Side-chain changes in a minibinder against a Chloroflexota HEPN domain protein

A histidine on one of the target's helices stands out in this site, among hydrophobic, amide and charged side chains. The target is a HEPN domain-containing protein from Chloroflexota, possibly just one domain of it, and the binder is a 69-residue minibinder. Nothing was measured: all structures and outcomes here were computed.

Target sequence: MKENARFLLDKAQQAIGAAESLLRDGYRDFSAGRAYYAMFYTAEALLAEKELEFKKHVGVHRAFAEHYIKPRIFDKKYYQWLVATFNSRLVGDYAIRTEFDDDEVQGWIEQAKEFLNKAREFLENDPAGIREQSV

Starting binder: QKKKPSEKQKERYEEILNKIMKEIKKGLFNDDDDDDDDDDDDNDDFLEWALETYEKSLKKRLEKWLRSQ

The binder began with helix 1 against target Val58, Arg62, Leu90 and Tyr94, and helix 2 running from target Lys70 past His61 to Glu104. Every substitution was in the binder, made on the best design so far, and was dropped unless I say it was kept.

Let's talk about trial 1: p.Glu23Ala, p.Phe46Arg and p.Arg61Lys. Together they hurt predicted binding badly, and the variant could not be placed reliably. Glu23 had only grazed the target, but Phe46 had covered target Ala65, Glu66 and Lys70, and Arg61 had paired with target Glu104 while lying against Phe100 and Trp108. Either of those changes could have mattered.

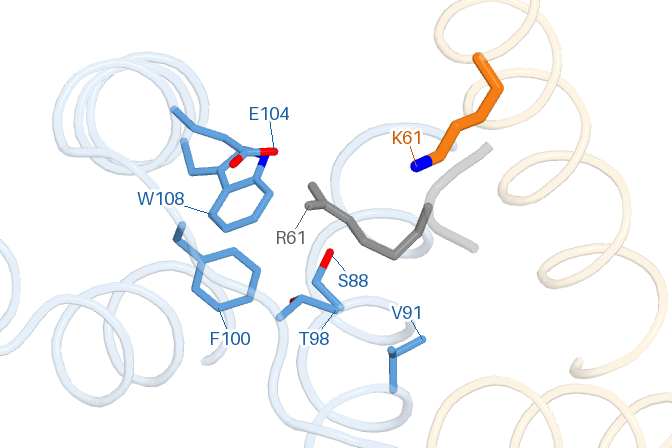
Binder p.Arg61Lys overlaid on the earlier pose near target Phe100, Glu104 and Trp108, with the old side chain gray, the new one orange and target residues blue. Here and below, any dashes link polar atoms that lie close in one sampled model; the text goes by what most predictions agree on, which may be fewer bonds.

In trial 2, the p.Lys19Gln, p.Leu47Asn and p.Ala50Glu variant's predicted affinity stayed about level. Gln19 lay against target Tyr94 as lysine had, Asn47 gave up a marginal contact, and Glu50 only brushed target Arg62, Ala65, Lys70 and Tyr79. The new acid formed no salt bridge despite its basic neighbours.

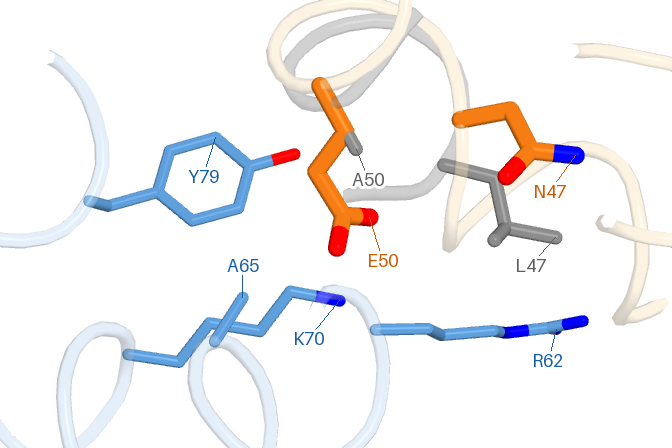
Binder p.Ala50Glu and p.Leu47Asn with target Arg62, Ala65, Lys70 and Tyr79.

Trial 3 combined p.Asn30Leu, p.Leu47Lys and p.Ser57Asn: a worse binder by prediction, with no trustworthy pose. Loop residue Asn30 and helix 2's Leu47 had been peripheral, whereas Ser57 had hydrogen-bonded to target Asn87. A longer amide may not have fitted there, though it was never tested alone.

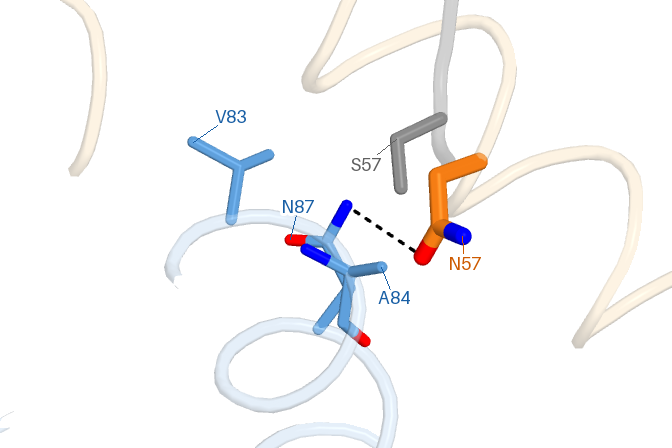
Binder p.Ser57Asn with target Val83, Ala84 and Asn87.

Trial 4 tried p.Leu28Glu, which left modelled binding essentially unchanged. This helix 1 residue still touched target Val58 and kept its backbone hydrogen bond to target Arg62, while binder Phe29 took over the packing against that arginine. A backbone bond needs no particular side chain, which may explain the tolerance.

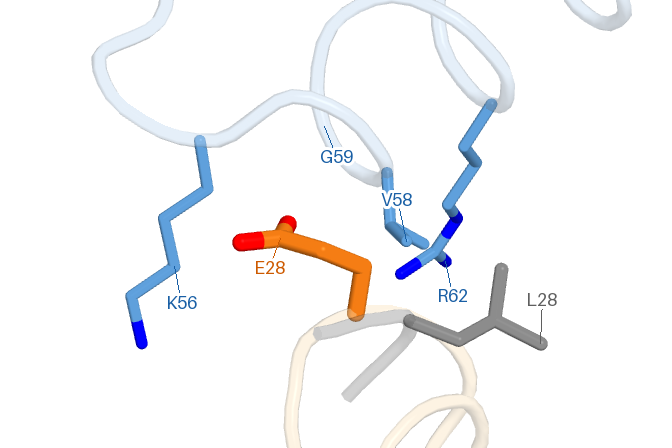
Binder p.Leu28Glu with target Val58, Gly59 and Arg62.

With p.Ala50Leu in trial 5, predicted affinity rose far above the best design so far, and the substitution was kept. Alanine had scarcely reached target Tyr79 from helix 2. Leucine nestled against target Arg62, Ala65 and Tyr79, and a hydrogen bond involving the backbone formed with that tyrosine. It probably filled a greasy hollow that alanine left empty and glutamate suited poorly.

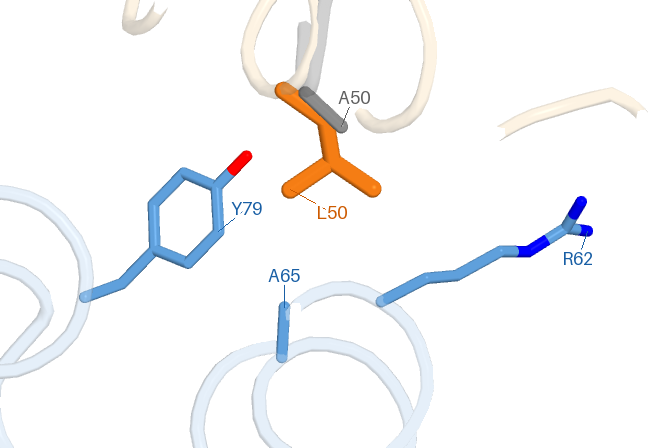
Binder p.Ala50Leu with target Arg62, Ala65 and Tyr79.

For trial 6, p.Phe29Met, p.Asn43Gly and p.Phe46Leu, the prediction was a much worse binder. Positions 29 and 43 lost only faint contacts. Leu46 still met target Glu66 and Lys70 but missed Ala65, and binder Leu50 lost both that alanine and its bond to target Tyr79. I suspect the phenylalanine ring had supported this whole patch.

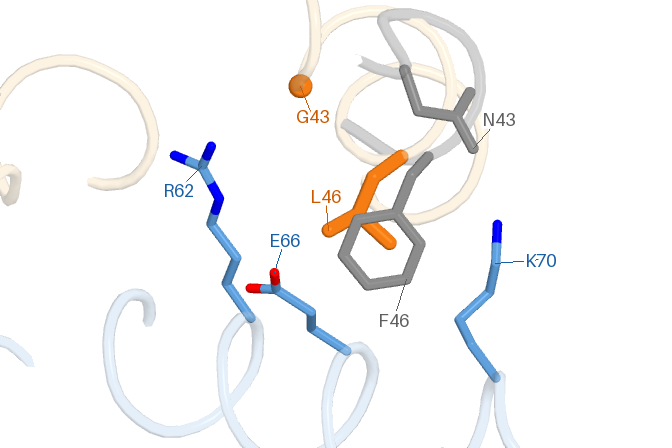
Binder p.Phe46Leu and p.Asn43Gly with target Arg62, Glu66 and Lys70, the old binder overlaid on the new pose.

Now take trial 7: p.Ile16Thr, p.Glu23Gln and p.Thr53Tyr. They sharply weakened predicted binding and left the pose uncertain. Glu23 had been marginal, Ile16 had rested on target Tyr94 and Ile96, and Thr53 had sat among target Tyr79, Gln80 and Val83. Crowding by the tyrosine ring seemed plausible, as did a cost from making position 16 polar.

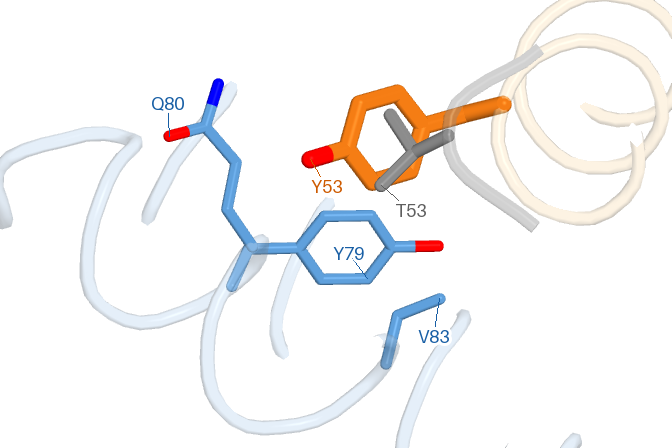
Binder p.Thr53Tyr with target Tyr79, Gln80 and Val83.

The p.Lys19Leu, p.Ile20Val and p.Lys64Glu variant of trial 8 sank below the best design so far in computed affinity. Leu19 still touched target Tyr94, and Val20 retained target Leu90 and Tyr94. At position 64 on helix 2, however, a salt bridge to target Glu104 became two acids side by side. That repulsion was the likeliest cause.

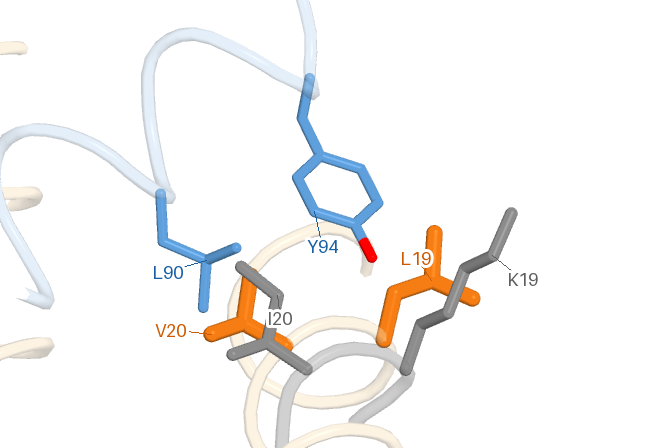
Binder p.Ile20Val and p.Lys19Leu with target Leu90 and Tyr94.

Trial 9 brought p.Lys19Asp, p.Leu28Ile and p.Thr53Val: a better predicted binder, and all three were kept. Asp19 added a hydrogen bond to target Tyr94, and Ile28 preserved leucine's contacts. Val53 held threonine's place among target Tyr79, Gln80 and Val83, exchanging a hydroxyl for a methyl at almost the same size. Either the new bond or the more hydrophobic fit could have helped.

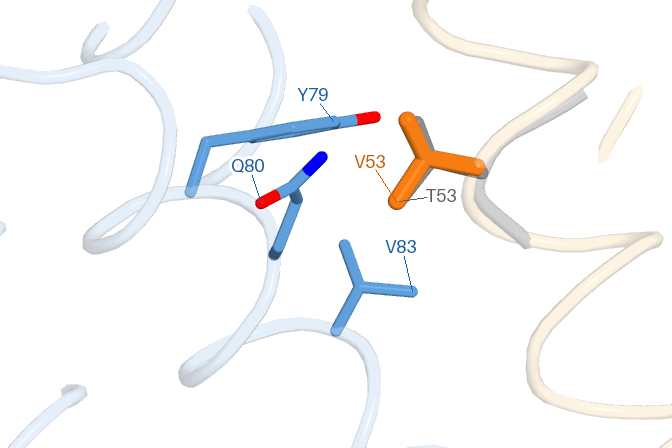
Binder p.Thr53Val with target Tyr79, Gln80 and Val83.

Consider p.Tyr54Leu, trial 10. It greatly harmed predicted binding, and no dependable pose remained. From helix 2, the tyrosine had hydrogen-bonded to target His61, pressed against target Val83 and Phe86, and made a backbone hydrogen bond to target Asn87. Leucine has neither the ring nor the hydroxyl, so this result could not tell which mattered more.

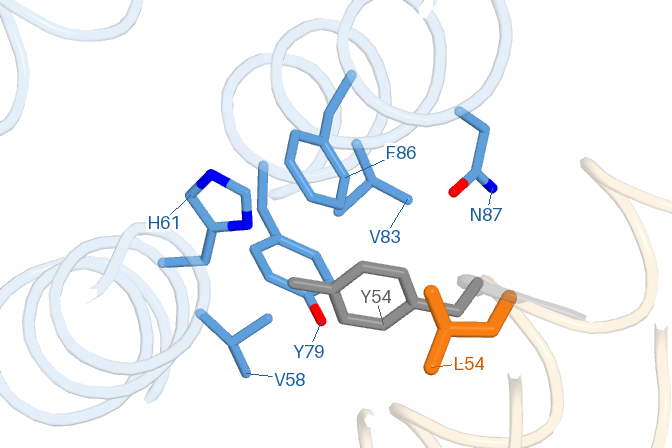
Binder p.Tyr54Leu overlaid on the earlier pose, with target His61, Val83, Phe86 and Asn87.

In trial 11, the p.Ile16Met variant's expected affinity fell. Methionine still reached target Tyr94, but both it and binder Trp65 lost target Ile96, and contacts gained elsewhere did not compensate. A compact, branched hydrophobe apparently suited this corner better than a long, flexible one.

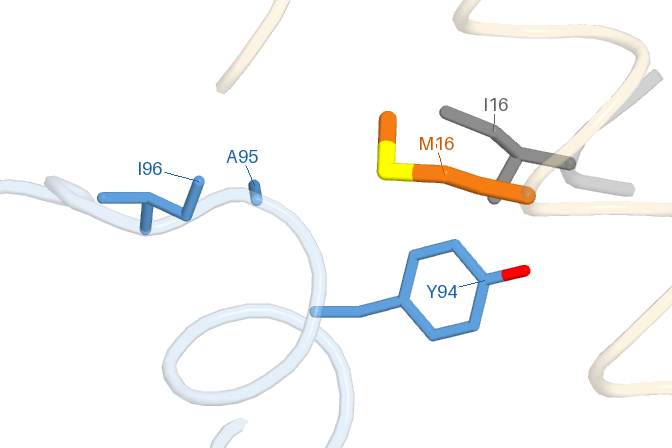
Binder p.Ile16Met with target Tyr94, Ala95 and Ile96.

Trial 12 joined p.Ile20Tyr, p.Leu58Ser and p.Trp65Met: a poorer binder in the model. Tyr20 left target Tyr94 for Phe86 and Asn87, hydrogen-bonding to the latter, and Met65 traded target Ile96 for Val91 and Thr98. Ser58 remained marginal, while binder Asp19 also lost target Tyr94. The new contacts seemed not to repay those given up at the end of the target helix.

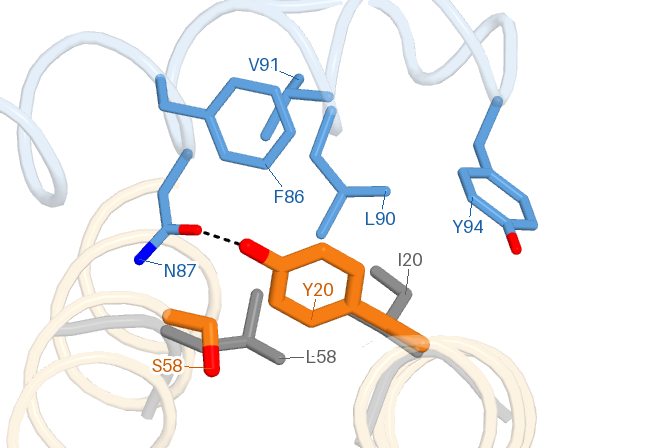
Binder p.Ile20Tyr and p.Leu58Ser with target Phe86, Asn87, Leu90 and Tyr94.

Let's turn to trial 13: p.Ile16Val, p.Asn43Arg and p.Arg61Leu. They helped predicted binding and were all kept. Val16 held target Tyr94 and Ile96, and loop residue Arg43 made no lasting contact. Leu61 gave up arginine's salt bridge to target Glu104 and settled against target Asn87, Ser88 and Phe100. Binder Leu62 moved from target Val91 to Ile96, and Asp19 lost target Tyr94. Better hydrophobic packing may have outweighed the lost polar bonds, but no substitution could be credited alone.

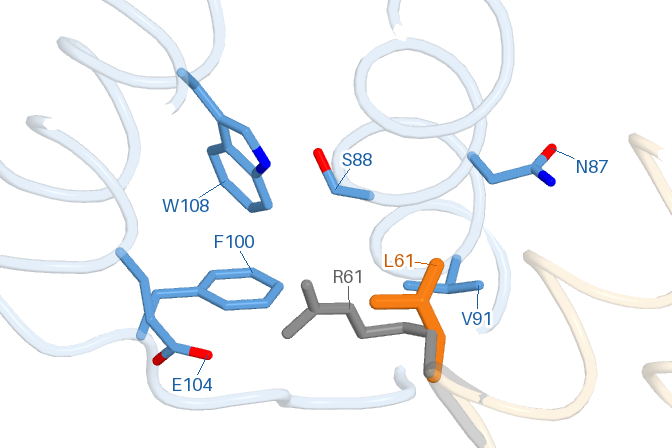
Binder p.Arg61Leu with target Asn87, Ser88, Phe100 and Glu104.

The p.Asp34Glu, p.Leu47Lys and p.Glu63Asp variant of trial 14 roughly matched the best design so far in predicted affinity. Positions 34 and 63 stayed clear of the target, and Lys47 skimmed target Glu66 as leucine had. Binder Ile28 lost its backbone bond to target Arg62 without evident cost.

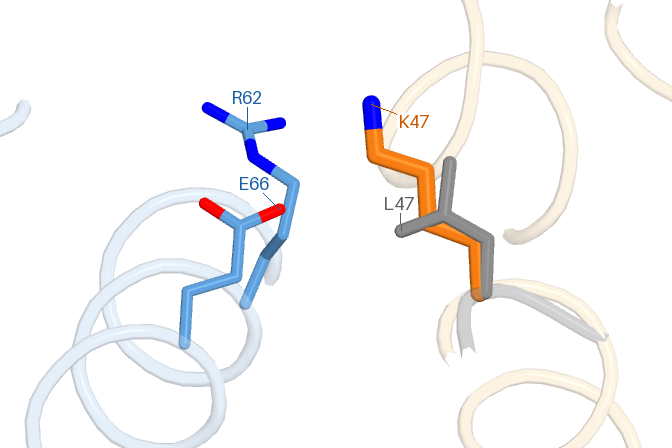
Binder p.Leu47Lys with target Arg62 and Glu66.

For p.Arg12Tyr, p.Val16Tyr and p.Phe46Glu in trial 15, the model gave a far worse binder. On helix 1, Tyr12 lost arginine's hydrogen bond to the backbone of target Tyr94, and Tyr16 touched only target Ile96. Glu46 gained a salt bridge to target Lys70 but abandoned Ala65 and Glu66. An exposed ion pair was probably poor compensation for losses at both ends of the interface.

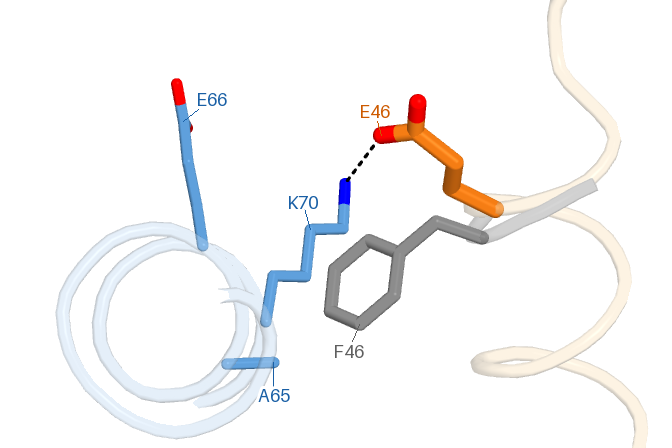
Binder p.Phe46Glu with target Ala65, Glu66 and Lys70.

Trial 16 looked at p.Asp34Glu alone, and it made no real difference to computed binding. Neither acid engaged the target from this loop position.

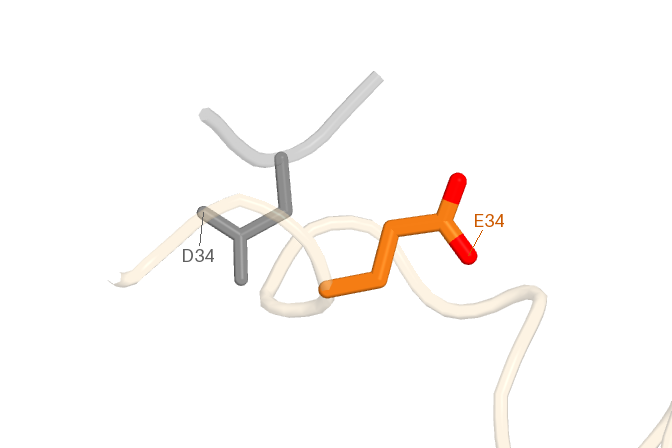
Binder p.Asp34Glu, the old binder overlaid on the new pose, with no target residue near enough to draw.

With p.Phe46Tyr, p.Val53Leu and p.Leu62Met in trial 17, predicted affinity dropped far below the best design so far. Tyr46 hydrogen-bonded to the backbone of target Ala65 but packed only against Lys70. Leu53 lost target Val83, Met62 lost target Ile96, and binder Trp49 and Leu50 lost ties to target Ile69 and Tyr79, respectively. These modest changes may together have unseated helix 2.

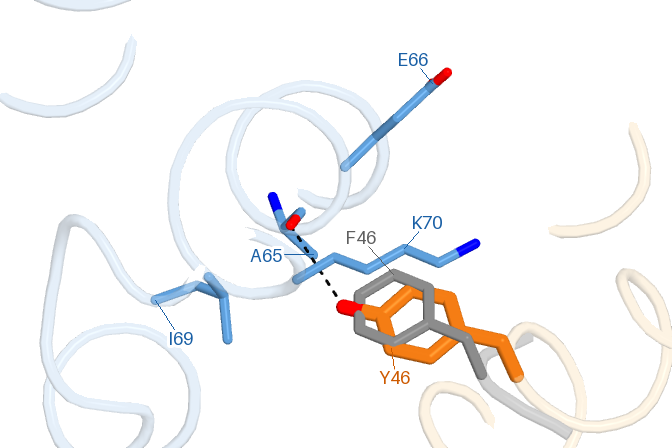
Binder p.Phe46Tyr with target Ala65, Glu66, Ile69 and Lys70.

Trial 18 made p.Glu23Tyr, p.Leu50Met and p.Lys64Arg: a neutral change by prediction. Met50 reproduced leucine's contacts, and Arg64 kept the salt bridge to target Glu104 while adding a bond to the backbone of target Glu99. Tyr23 newly reached target Val58 and Leu90. The contacts did not explain why these additions brought no gain.

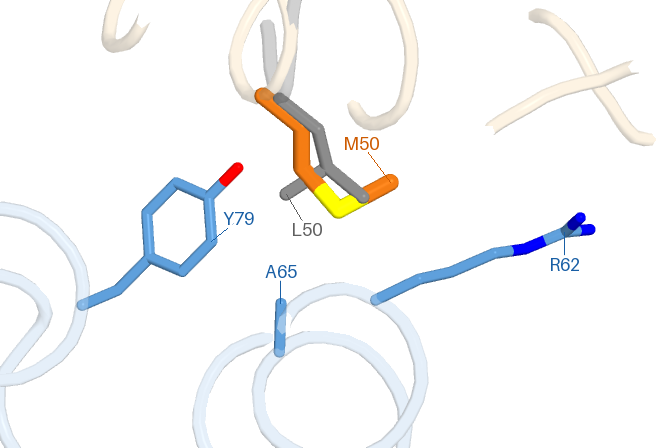
Binder p.Leu50Met with target Arg62, Ala65 and Tyr79.

The overall best was the trial 13 design, carrying p.Ile16Val, p.Lys19Asp, p.Leu28Ile, p.Asn43Arg, p.Ala50Leu, p.Thr53Val and p.Arg61Leu. It was predicted to bind far better than the start, with a confidently modelled interface.

Final binder: QKKKPSEKQKERYEEVLNDIMKEIKKGIFNDDDDDDDDDDDDRDDFLEWLLEVYEKSLKKLLEKWLRSQ

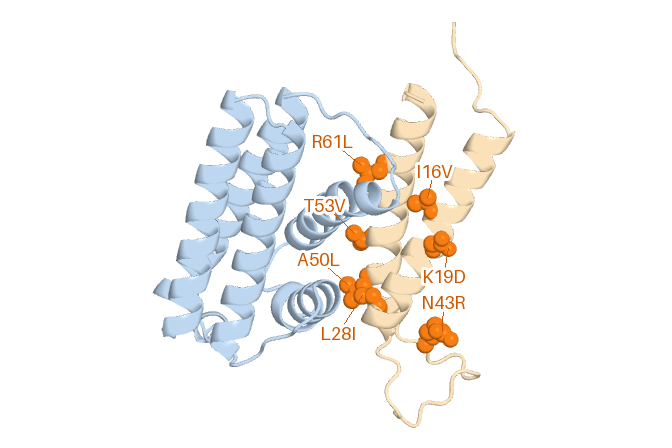
The final complex, target pale blue and binder pale orange, with side chains that differ from the start shown as orange spheres.

For this target, the predictions most clearly favored tyrosine at binder position 54, against target His61, Val83 and Phe86, and a sizeable hydrophobe at 50, leucine or perhaps methionine, against target Arg62, Ala65 and Tyr79. Mostly on evidence from combined substitutions, they also favored phenylalanine at 46, compact valine at 53, serine at 57 for target Asn87, leucine at 61 beside target Phe100, and a positive charge at 64 facing target Glu104. Around target Tyr94 and Ile96, they favored valine or isoleucine at binder position 16, with Arg12, Ile20, Leu62 and Trp65 retained. Binder positions 28, 34, 47 and 63 looked tolerant. The predictions argued against replacing the rings at 46 or 54, putting longer side chains at 16 or 53, and placing an acid at 64.